User: How can an antibody grip a site made of acidic side chains, exposed backbone and a little hydrophobic surface? The target is the hydrogenase nickel incorporation protein HypA/HybF from Bacillota.

Target sequence: MHDTHLIEKIYQSIVTLCKQNSIVKINEINIEVDEGSHIDGPHLLSHLKDRDSEMFGDWTVINVERKPYAKLTAVIKSIDGDGCE

Starting Fv, heavy chain (HC) and light chain (LC): VH: EVQLLESGGGLVQPGGSLRLSCAASGFTFPGKSMSWVRQAPGKGLEWVSSIDFRDGSTYYADSVKGRFTISRDNSKNTLYLQMNSLRAEDTAVYYCARAVRSIIGEYITIDVWGQGTTVTVSS VL: QAVLTQPASLSASPGASASLTCTLRSGISVGDYYIYWYQQKPGSPPQYLLRYLTDFSKQQGSGVPSRFSGSKDASANAGILLISGLQSEDEADYYCMISQNFRAVFGGGTKLTVL

Predicted complex (target, then binder):
């Protein structure tokens, strides 16, 4: 339940970055989360696909690493994605 | 099926010019960054240039900067390399390549390659 | 000093494993870079195999068998391509690459012979 709040923050940050960089389809995300988080790549992807099935899909890979961050902290390290036309 | 097909290679004298083309199909060309990579006979791979899909920013290896110009025409799904002031050391197979650009980490992933076109610079 | 150094050749037997190294020059750390790997067979263009940053940040190229894997040896400042269960068709040239500031640099390549 507490991971839902962090997942929503992650989603909003991804959407903001993608809009700023003209990305409409995400191929890979690398993210660091606090050591107390239970988030993993497949679980996060499932939630993101529920939010936006065009931007995220079975082609999307999410890599998650744990770092000694403050609780409820996530850092997006990279996003690889495609533009539209 | 993703395809990249280069053309425009040939024989040219030192100091001459050539324009390479790369026809792309099987993917959303305007949404991908693109690169040129070359390989001199019997030698390894050398990255030459890239062009970013978002704003058209261009990047060049020091060995070609000022002489080569990468460009693209998204309406024709075509990548170009204008090569001027050619030298003998520019002799190589030139590969068109598709690249995925990251937005936070500043790296590219060259993931699909064309068959190559041969450029020979000699007197 | 070259940015990336690879041994010129390596030989291994069918069914064995080959460990190909890509050493970064002093002044840059292998821990900071994705190490990209490419295979090139004679007369053919290179093919993207994989990239490796950590066990948590890696990508296999489309259609690339899982017997190809990446790792790093931090003490040697090197990226490693491991090819297990070697097959005769794995005989090829293998290039490593790193990318920074949207530029790329390749290593000199290793010719793998499968005997």
């Amino acid at each position: 339940m507490h991971d839902t709040h962090l997942i929503e923050k992650i989603y909003q940050s991804i959407v903001t970055l993608c809009k700023q960089n003209s990305i409409v389809k995400i191929n890979e995300i690398n993210i660091e989360v606090d050591e107390g988080s239970h988030i993993d790549g497949p679980h996060l992807l499932s939630h993101l696909k529920d939010r936006d099935s065009e931007m995220f899909g079975d082609w999307t890979v999410i890599n998650v690493e744990r770092k000694p961050y403050a609780k409820l902290t996530a850092v997006i390290k990279s996003i690889d994605g495609d533009g539209c036309e | 099926e993703v395809q990249l097909l280069e053309s425009g290679g040939g024989l040219v004298q030192p100091g001459g010019s050539l324009r390479l083309s790369c026809a792309a199909s099987g993917f959303t060309f305007p949404g991908k960054s693109m690169s040129w990579v070359r390989q001199a006979p019997g030698k390894g791979l050398e990255w030459v240039s890239s062009i970013d899909f978002r704003d058209g920013s261009t990047y060049y290896a020091d060995s070609v900067k000022g002489r080569f110009t990468i460009s693209r025409d998204n309406s024709k799904n075509t990548l170009y390399l204008q090569m001027n002031s050619l030298r003998a050391e520019d002799t190589a197979v030139y590969y068109c390549a598709r690249a995925v650009r990251s937005i936070i980490g500043e790296y590219i992933t060259i993931d699909v390659w064309g068959q190559g076109t041969t450029v020979t610079v000699s007197s | 000093q070259a940015v990336l150094t690879q041994p010129a050749s390596l030989s291994a037997s069918p069914g064995a494993s080959a460990s190909l190294t890509c050493t970064l020059r002093s002044g840059i750390s292998v821990g900071d870079y994705y190490i990209y790997w490419y295979q090139q067979k004679p007369g053919s263009p290179p093919q993207y195999l994989l990239r490796y940053l950590t066990d948590f940040s890696k990508q296999q190229g489309s259609g690339v068998p899982s017997r190809f894997s990446g790792s790093k040896d931090a003490s040697a400042n090197a990226g490693i391509l491991l090819i297990s269960g070697l097959q005769s068709e794995d005989e090829a040239d293998y290039y490593c690459m790193i990318s920074q500031n949207f530029r790329a640099v390749f290593g000199g390549g290793t010719k793998l012979t499968v005997l």

Advisor: Polar groups give up water when buried, so they need partners in return. All structures and binding effects here are inferred by computation, not observed. Numbering runs sequentially along each chain, without an antibody scheme.

User: What does the first round, HC Gly31Leu + HC Ile104Glu, do?

Advisor: Predicted binding is weaker, so the start remains the current lead. There, HC Gly31 makes a backbone hydrogen bond with target Gly83, and HC Ile104 rests against target Ile76, Lys77 and Ser78. The variant cannot be placed reliably, and either swap could be responsible.

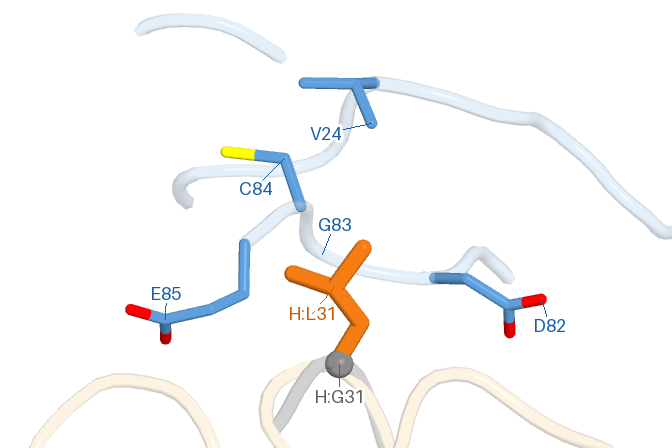
HC Gly31Leu is overlaid on the earlier pose near target Val24 and Asp82 to Glu85, with the old residue gray, the new orange and the target blue. Only one of the repeated predictions is pictured each time, with dashes for its possible hydrogen bonds; some don't hold up in repeat predictions, and the text doesn't count them.

User: And HC Gly31His + LC Phe56Tyr?

Advisor: The pair is predicted to destabilize the complex and is dropped. Histidine might crowd the backbone contact with target Gly83, while tyrosine adds a hydroxyl to a ring lying against target Glu65. No dependable structure emerges to show which matters.

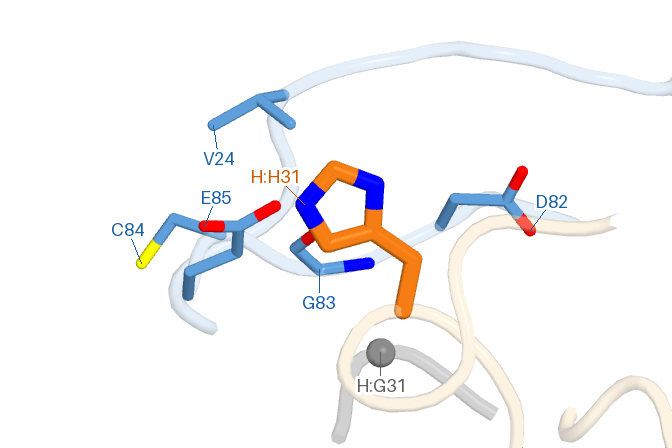
HC Gly31His is shown with target Val24 and Asp82 to Glu85.

User: What about HC Ile103Val + HC Ile104Gln?

Advisor: The modelled interaction gets weaker, so both isoleucines stay. HC Ile103 nestles among target Leu17, Asn21, Ile23 and Ile79, pairing backbones with the last. Shortening it and making its neighbour polar plausibly sacrifices hydrophobic contact, though the new arrangement is uncertain.

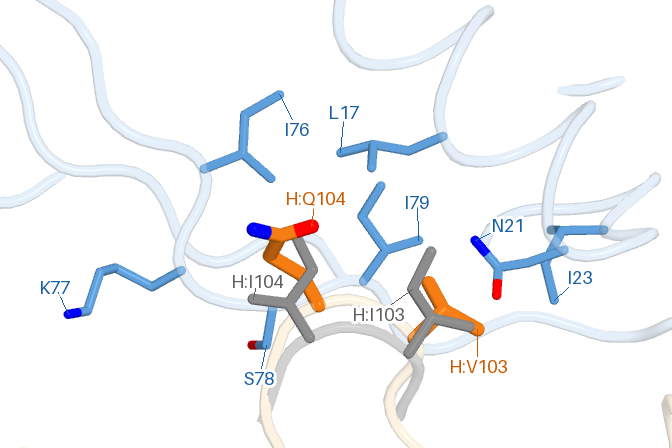
HC Ile103Val + HC Ile104Gln appear with target Leu17, Asn21, Ile23 and Ile76 to Ile79.

User: How does HC Glu106Asn fare?

Advisor: Predicted binding is essentially unchanged, and the swap is not kept. Neither side chain holds a lasting contact with the target. Elsewhere, HC Phe53 gains contact with target Ile23, to no evident benefit.

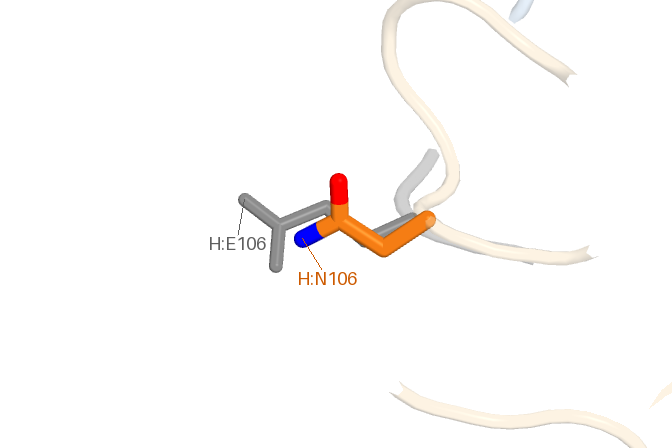
HC Glu106Asn has no target residue close enough to draw.

User: What happens with HC Lys32Tyr?

Advisor: It is predicted to destabilize the complex, so lysine stays. That lysine lies against target Asp82 and forms a salt bridge with it. Neutral tyrosine cannot supply the charge pairing, a likely cause, although its own placement is unresolved.

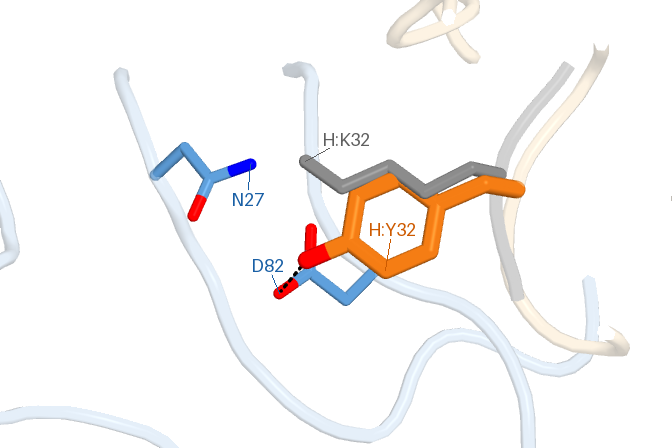
HC Lys32Tyr is shown beside target Asn27 and Asp82.

User: And HC Ile104Pro?

Advisor: The modelled interaction gets stronger, making this the current lead. Proline only grazes target Ile76, Lys77 and Ser78, where isoleucine sat snugly. HC Ser102 gains a hydrogen bond to target Asp80, while HC Tyr107 loses its hydrogen bonds to target Ser78 and Asp80 and its packing against that serine. Proline restricts the backbone, so the benefit may come from the shape of this loop, CDR-H3.

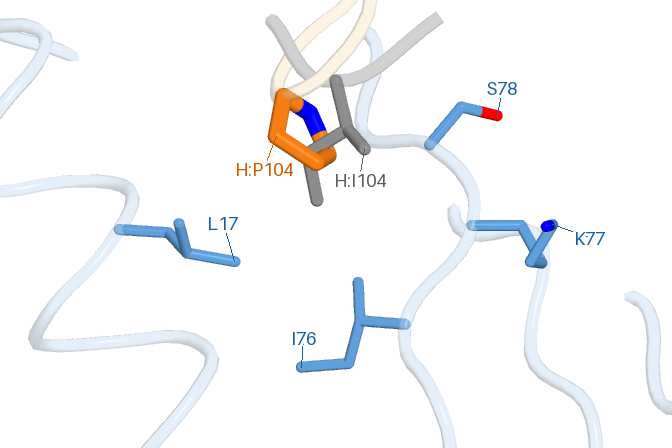
HC Ile104Pro appears with target Leu17, Ile76, Lys77 and Ser78.

User: What does LC Tyr34Thr do?

Advisor: Predicted binding is weaker than for the current lead, which stands. Tyrosine hydrogen-bonds to target Asn30, whereas threonine makes no persistent contact. It is probably too short to reach, and nothing appears to compensate.

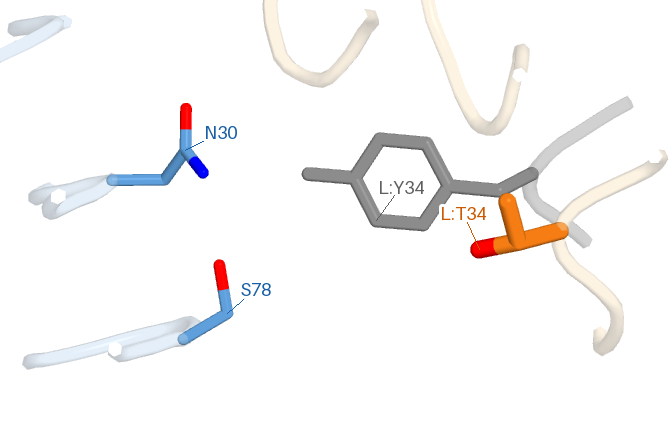
LC Tyr34Thr is shown with target Asn30 and Ser78.

User: How about HC Ile103Asp + LC Tyr34Gly?

Advisor: The modelled interaction gets much weaker, and neither swap is kept. Aspartate would bring charge to the hydrophobic patch around target Ile23 and Ile79, while glycine removes the side chain that bonds to target Asn30. Both could hurt, but there is no trustworthy bound structure to consult.

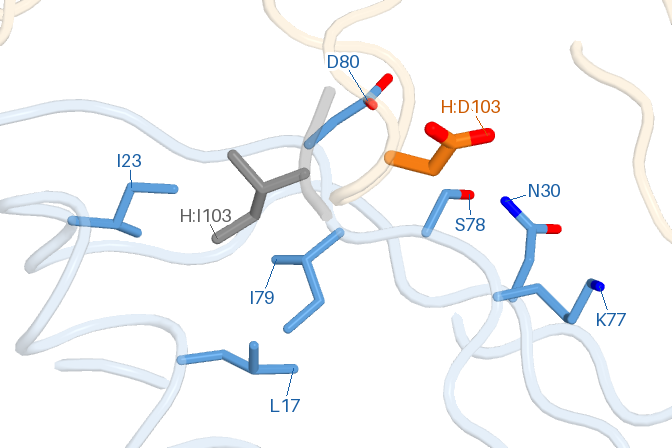
HC Ile103Asp is overlaid on the earlier pose, with target residues including Leu17, Ile23 and Ile79.

User: And HC Pro104Ala?

Advisor: Alanine is predicted to destabilize the complex, so proline stays. The variant's contacts are uncertain. Since proline only brushes the target, the result fits the idea that its ring shapes the loop in a way alanine cannot.

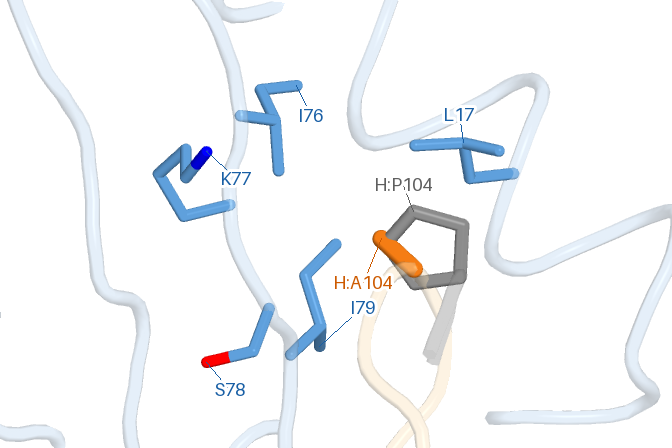
HC Pro104Ala appears with target Leu17 and Ile76 to Ile79.

User: What comes of HC Pro30Met + LC Tyr34Thr?

Advisor: Predicted binding is weaker, and the current lead holds. HC Pro30 leans on target Glu85 and LC Tyr34 bonds to target Asn30, but their replacements cannot be located with confidence. Threonine is already unfavorable alone, so methionine's effect is unclear.

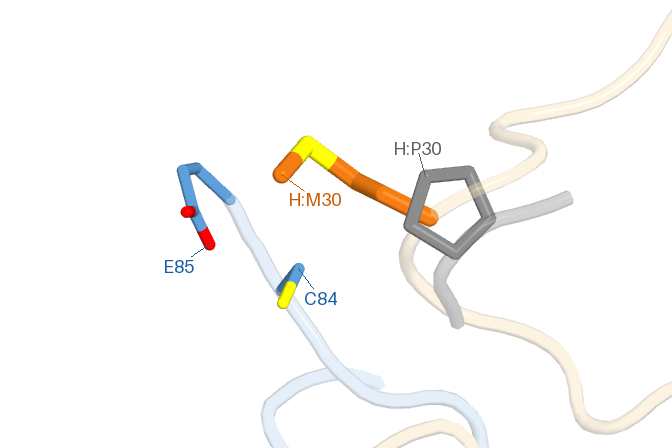
HC Pro30Met is shown beside target Cys84 and Glu85.

User: What about HC Gly31Ala + LC Arg51Lys?

Advisor: Together they are predicted to destabilize the complex greatly, and are discarded. LC Arg51, a framework residue, forms salt bridges with target Glu28 and Asp80. Lysine keeps the charge but may not span both, and even alanine might disturb the backbone bond to target Gly83. The variant's geometry is too uncertain to tell.

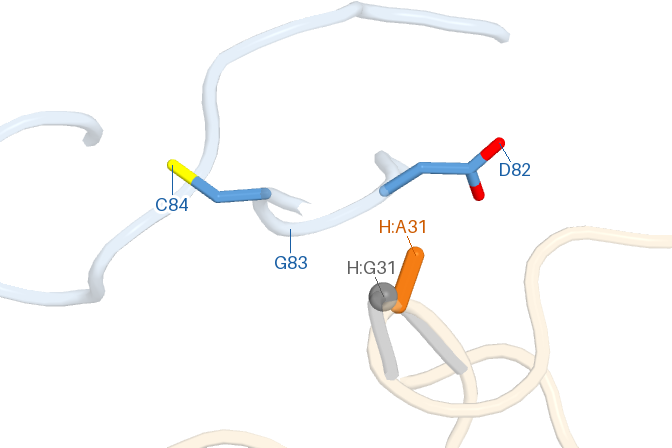
HC Gly31Ala appears with target Asp82, Gly83 and Cys84.

User: And HC Gly31Ile + HC Arg101His?

Advisor: Predicted binding is far weaker, leaving the current lead in place. HC Arg101 only skims target Ile79, Asp80 and Gly81, while branched isoleucine could obstruct the approach to target Gly83. No reliable placement emerges. Each round replacing HC Gly31 fares worse, but always with another swap present.

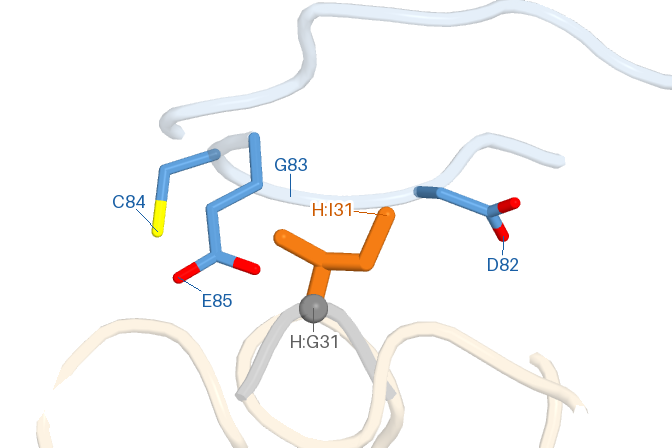
HC Gly31Ile is overlaid on the earlier pose beside target Asp82 to Glu85.

User: How does HC Pro30Ser + HC Glu106Asn fare?

Advisor: Predicted binding is much stronger, and this becomes the current lead. Serine keeps proline's contact with target Glu85 and adds hydrogen bonds to the backbone of target Cys84 and Glu85. HC Arg101 gains hydrogen bonds to target Asn21, including its backbone, while HC Arg54 loses its bond there and settles against target Ser22. HC Asn106 still has no stable contact and is neutral alone in the starting design, so serine is the likelier contributor, though it is not tested separately.

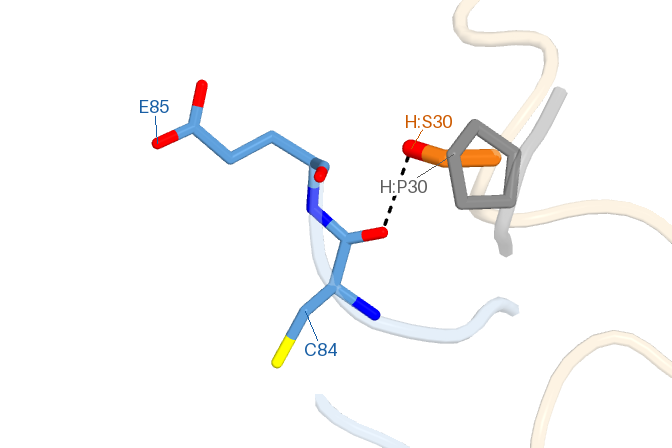
HC Pro30Ser is shown beside target Cys84 and Glu85.

User: What does HC Arg54Tyr + LC Tyr34Leu do?

Advisor: The pair is predicted to stabilize the complex and is carried forward. HC Tyr54 lies against target Ser22, where arginine touched both Asn21 and Ser22, and LC Leu34 gives up the hydrogen bond to target Asn30. These contacts do not explain the gain, and neither swap can be credited alone.

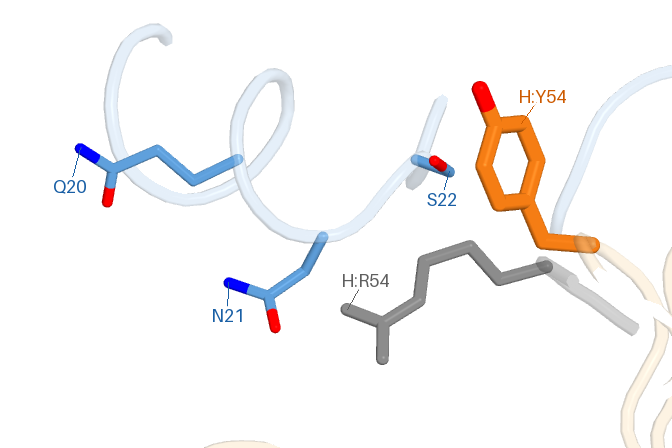
HC Arg54Tyr appears with target Gln20, Asn21 and Ser22.

User: And HC Ile103Gly + LC Lys58Gln?

Advisor: The modelled interaction gets far weaker, so both swaps are rejected. Glycine strips away the side chain resting on target Asn21, Ile23 and Ile79, whereas LC Lys58 has only glancing contact with target Glu28 and Asn63. Lost packing seems the likelier cause, but the variant has no well-defined bound structure.

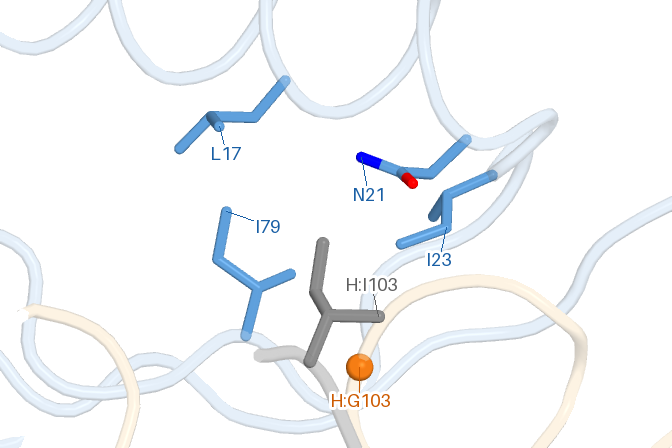
HC Ile103Gly is shown with target Leu17, Asn21, Ile23 and Ile79.

User: Which design ranks highest overall?

Advisor: The one carrying HC Pro30Ser + HC Arg54Tyr + HC Ile104Pro + HC Glu106Asn + LC Tyr34Leu. Its predicted binding is much stronger than the start's, and its interface is modelled confidently.

Its sequence: VH: EVQLLESGGGLVQPGGSLRLSCAASGFTFSGKSMSWVRQAPGKGLEWVSSIDFYDGSTYYADSVKGRFTISRDNSKNTLYLQMNSLRAEDTAVYYCARAVRSIPGNYITIDVWGQGTTVTVSS VL: QAVLTQPASLSASPGASASLTCTLRSGISVGDYLIYWYQQKPGSPPQYLLRYLTDFSKQQGSGVPSRFSGSKDASANAGILLISGLQSEDEADYYCMISQNFRAVFGGGTKLTVL

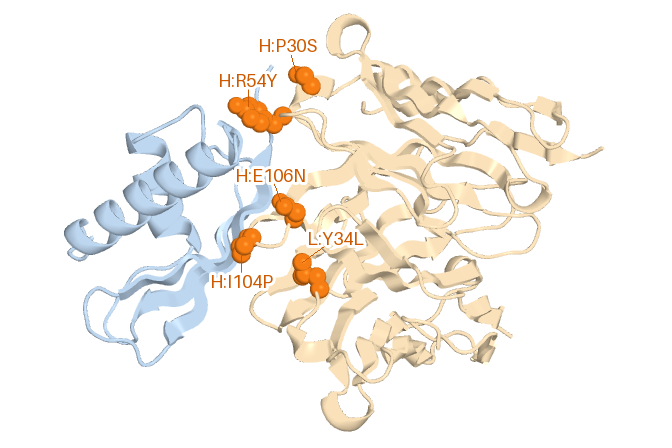
The whole final complex shows the target pale blue and the binder pale orange, with side chains that differ from the start as orange spheres.

User: What does this target want from a binder?

Advisor: The predictions favor a hydrophobic anchor surrounded by polar partners. HC Ile103 covers target Ile23 and Ile79, while positive HC Lys32 pairs with target Asp82, and LC Arg51 with target Glu28 and Asp80. Small HC Ser30 and Gly31 bond to the backbone of the target's tail. HC Arg101 and Ser102 hydrogen-bond to target Asn21 and Asp80, and LC Ser57 and Gln59 to target Asn30 and Glu28.

Proline is preferred at HC position 104, probably for loop shape, and HC Tyr54 with LC Leu34 is favored as a pair. The predictions argue against tyrosine at HC 32, alanine at HC 104 and threonine at LC 34. On the less certain evidence of paired swaps, they also discourage bulk at HC 31, a shorter or charged residue at HC 103, and lysine at LC 51.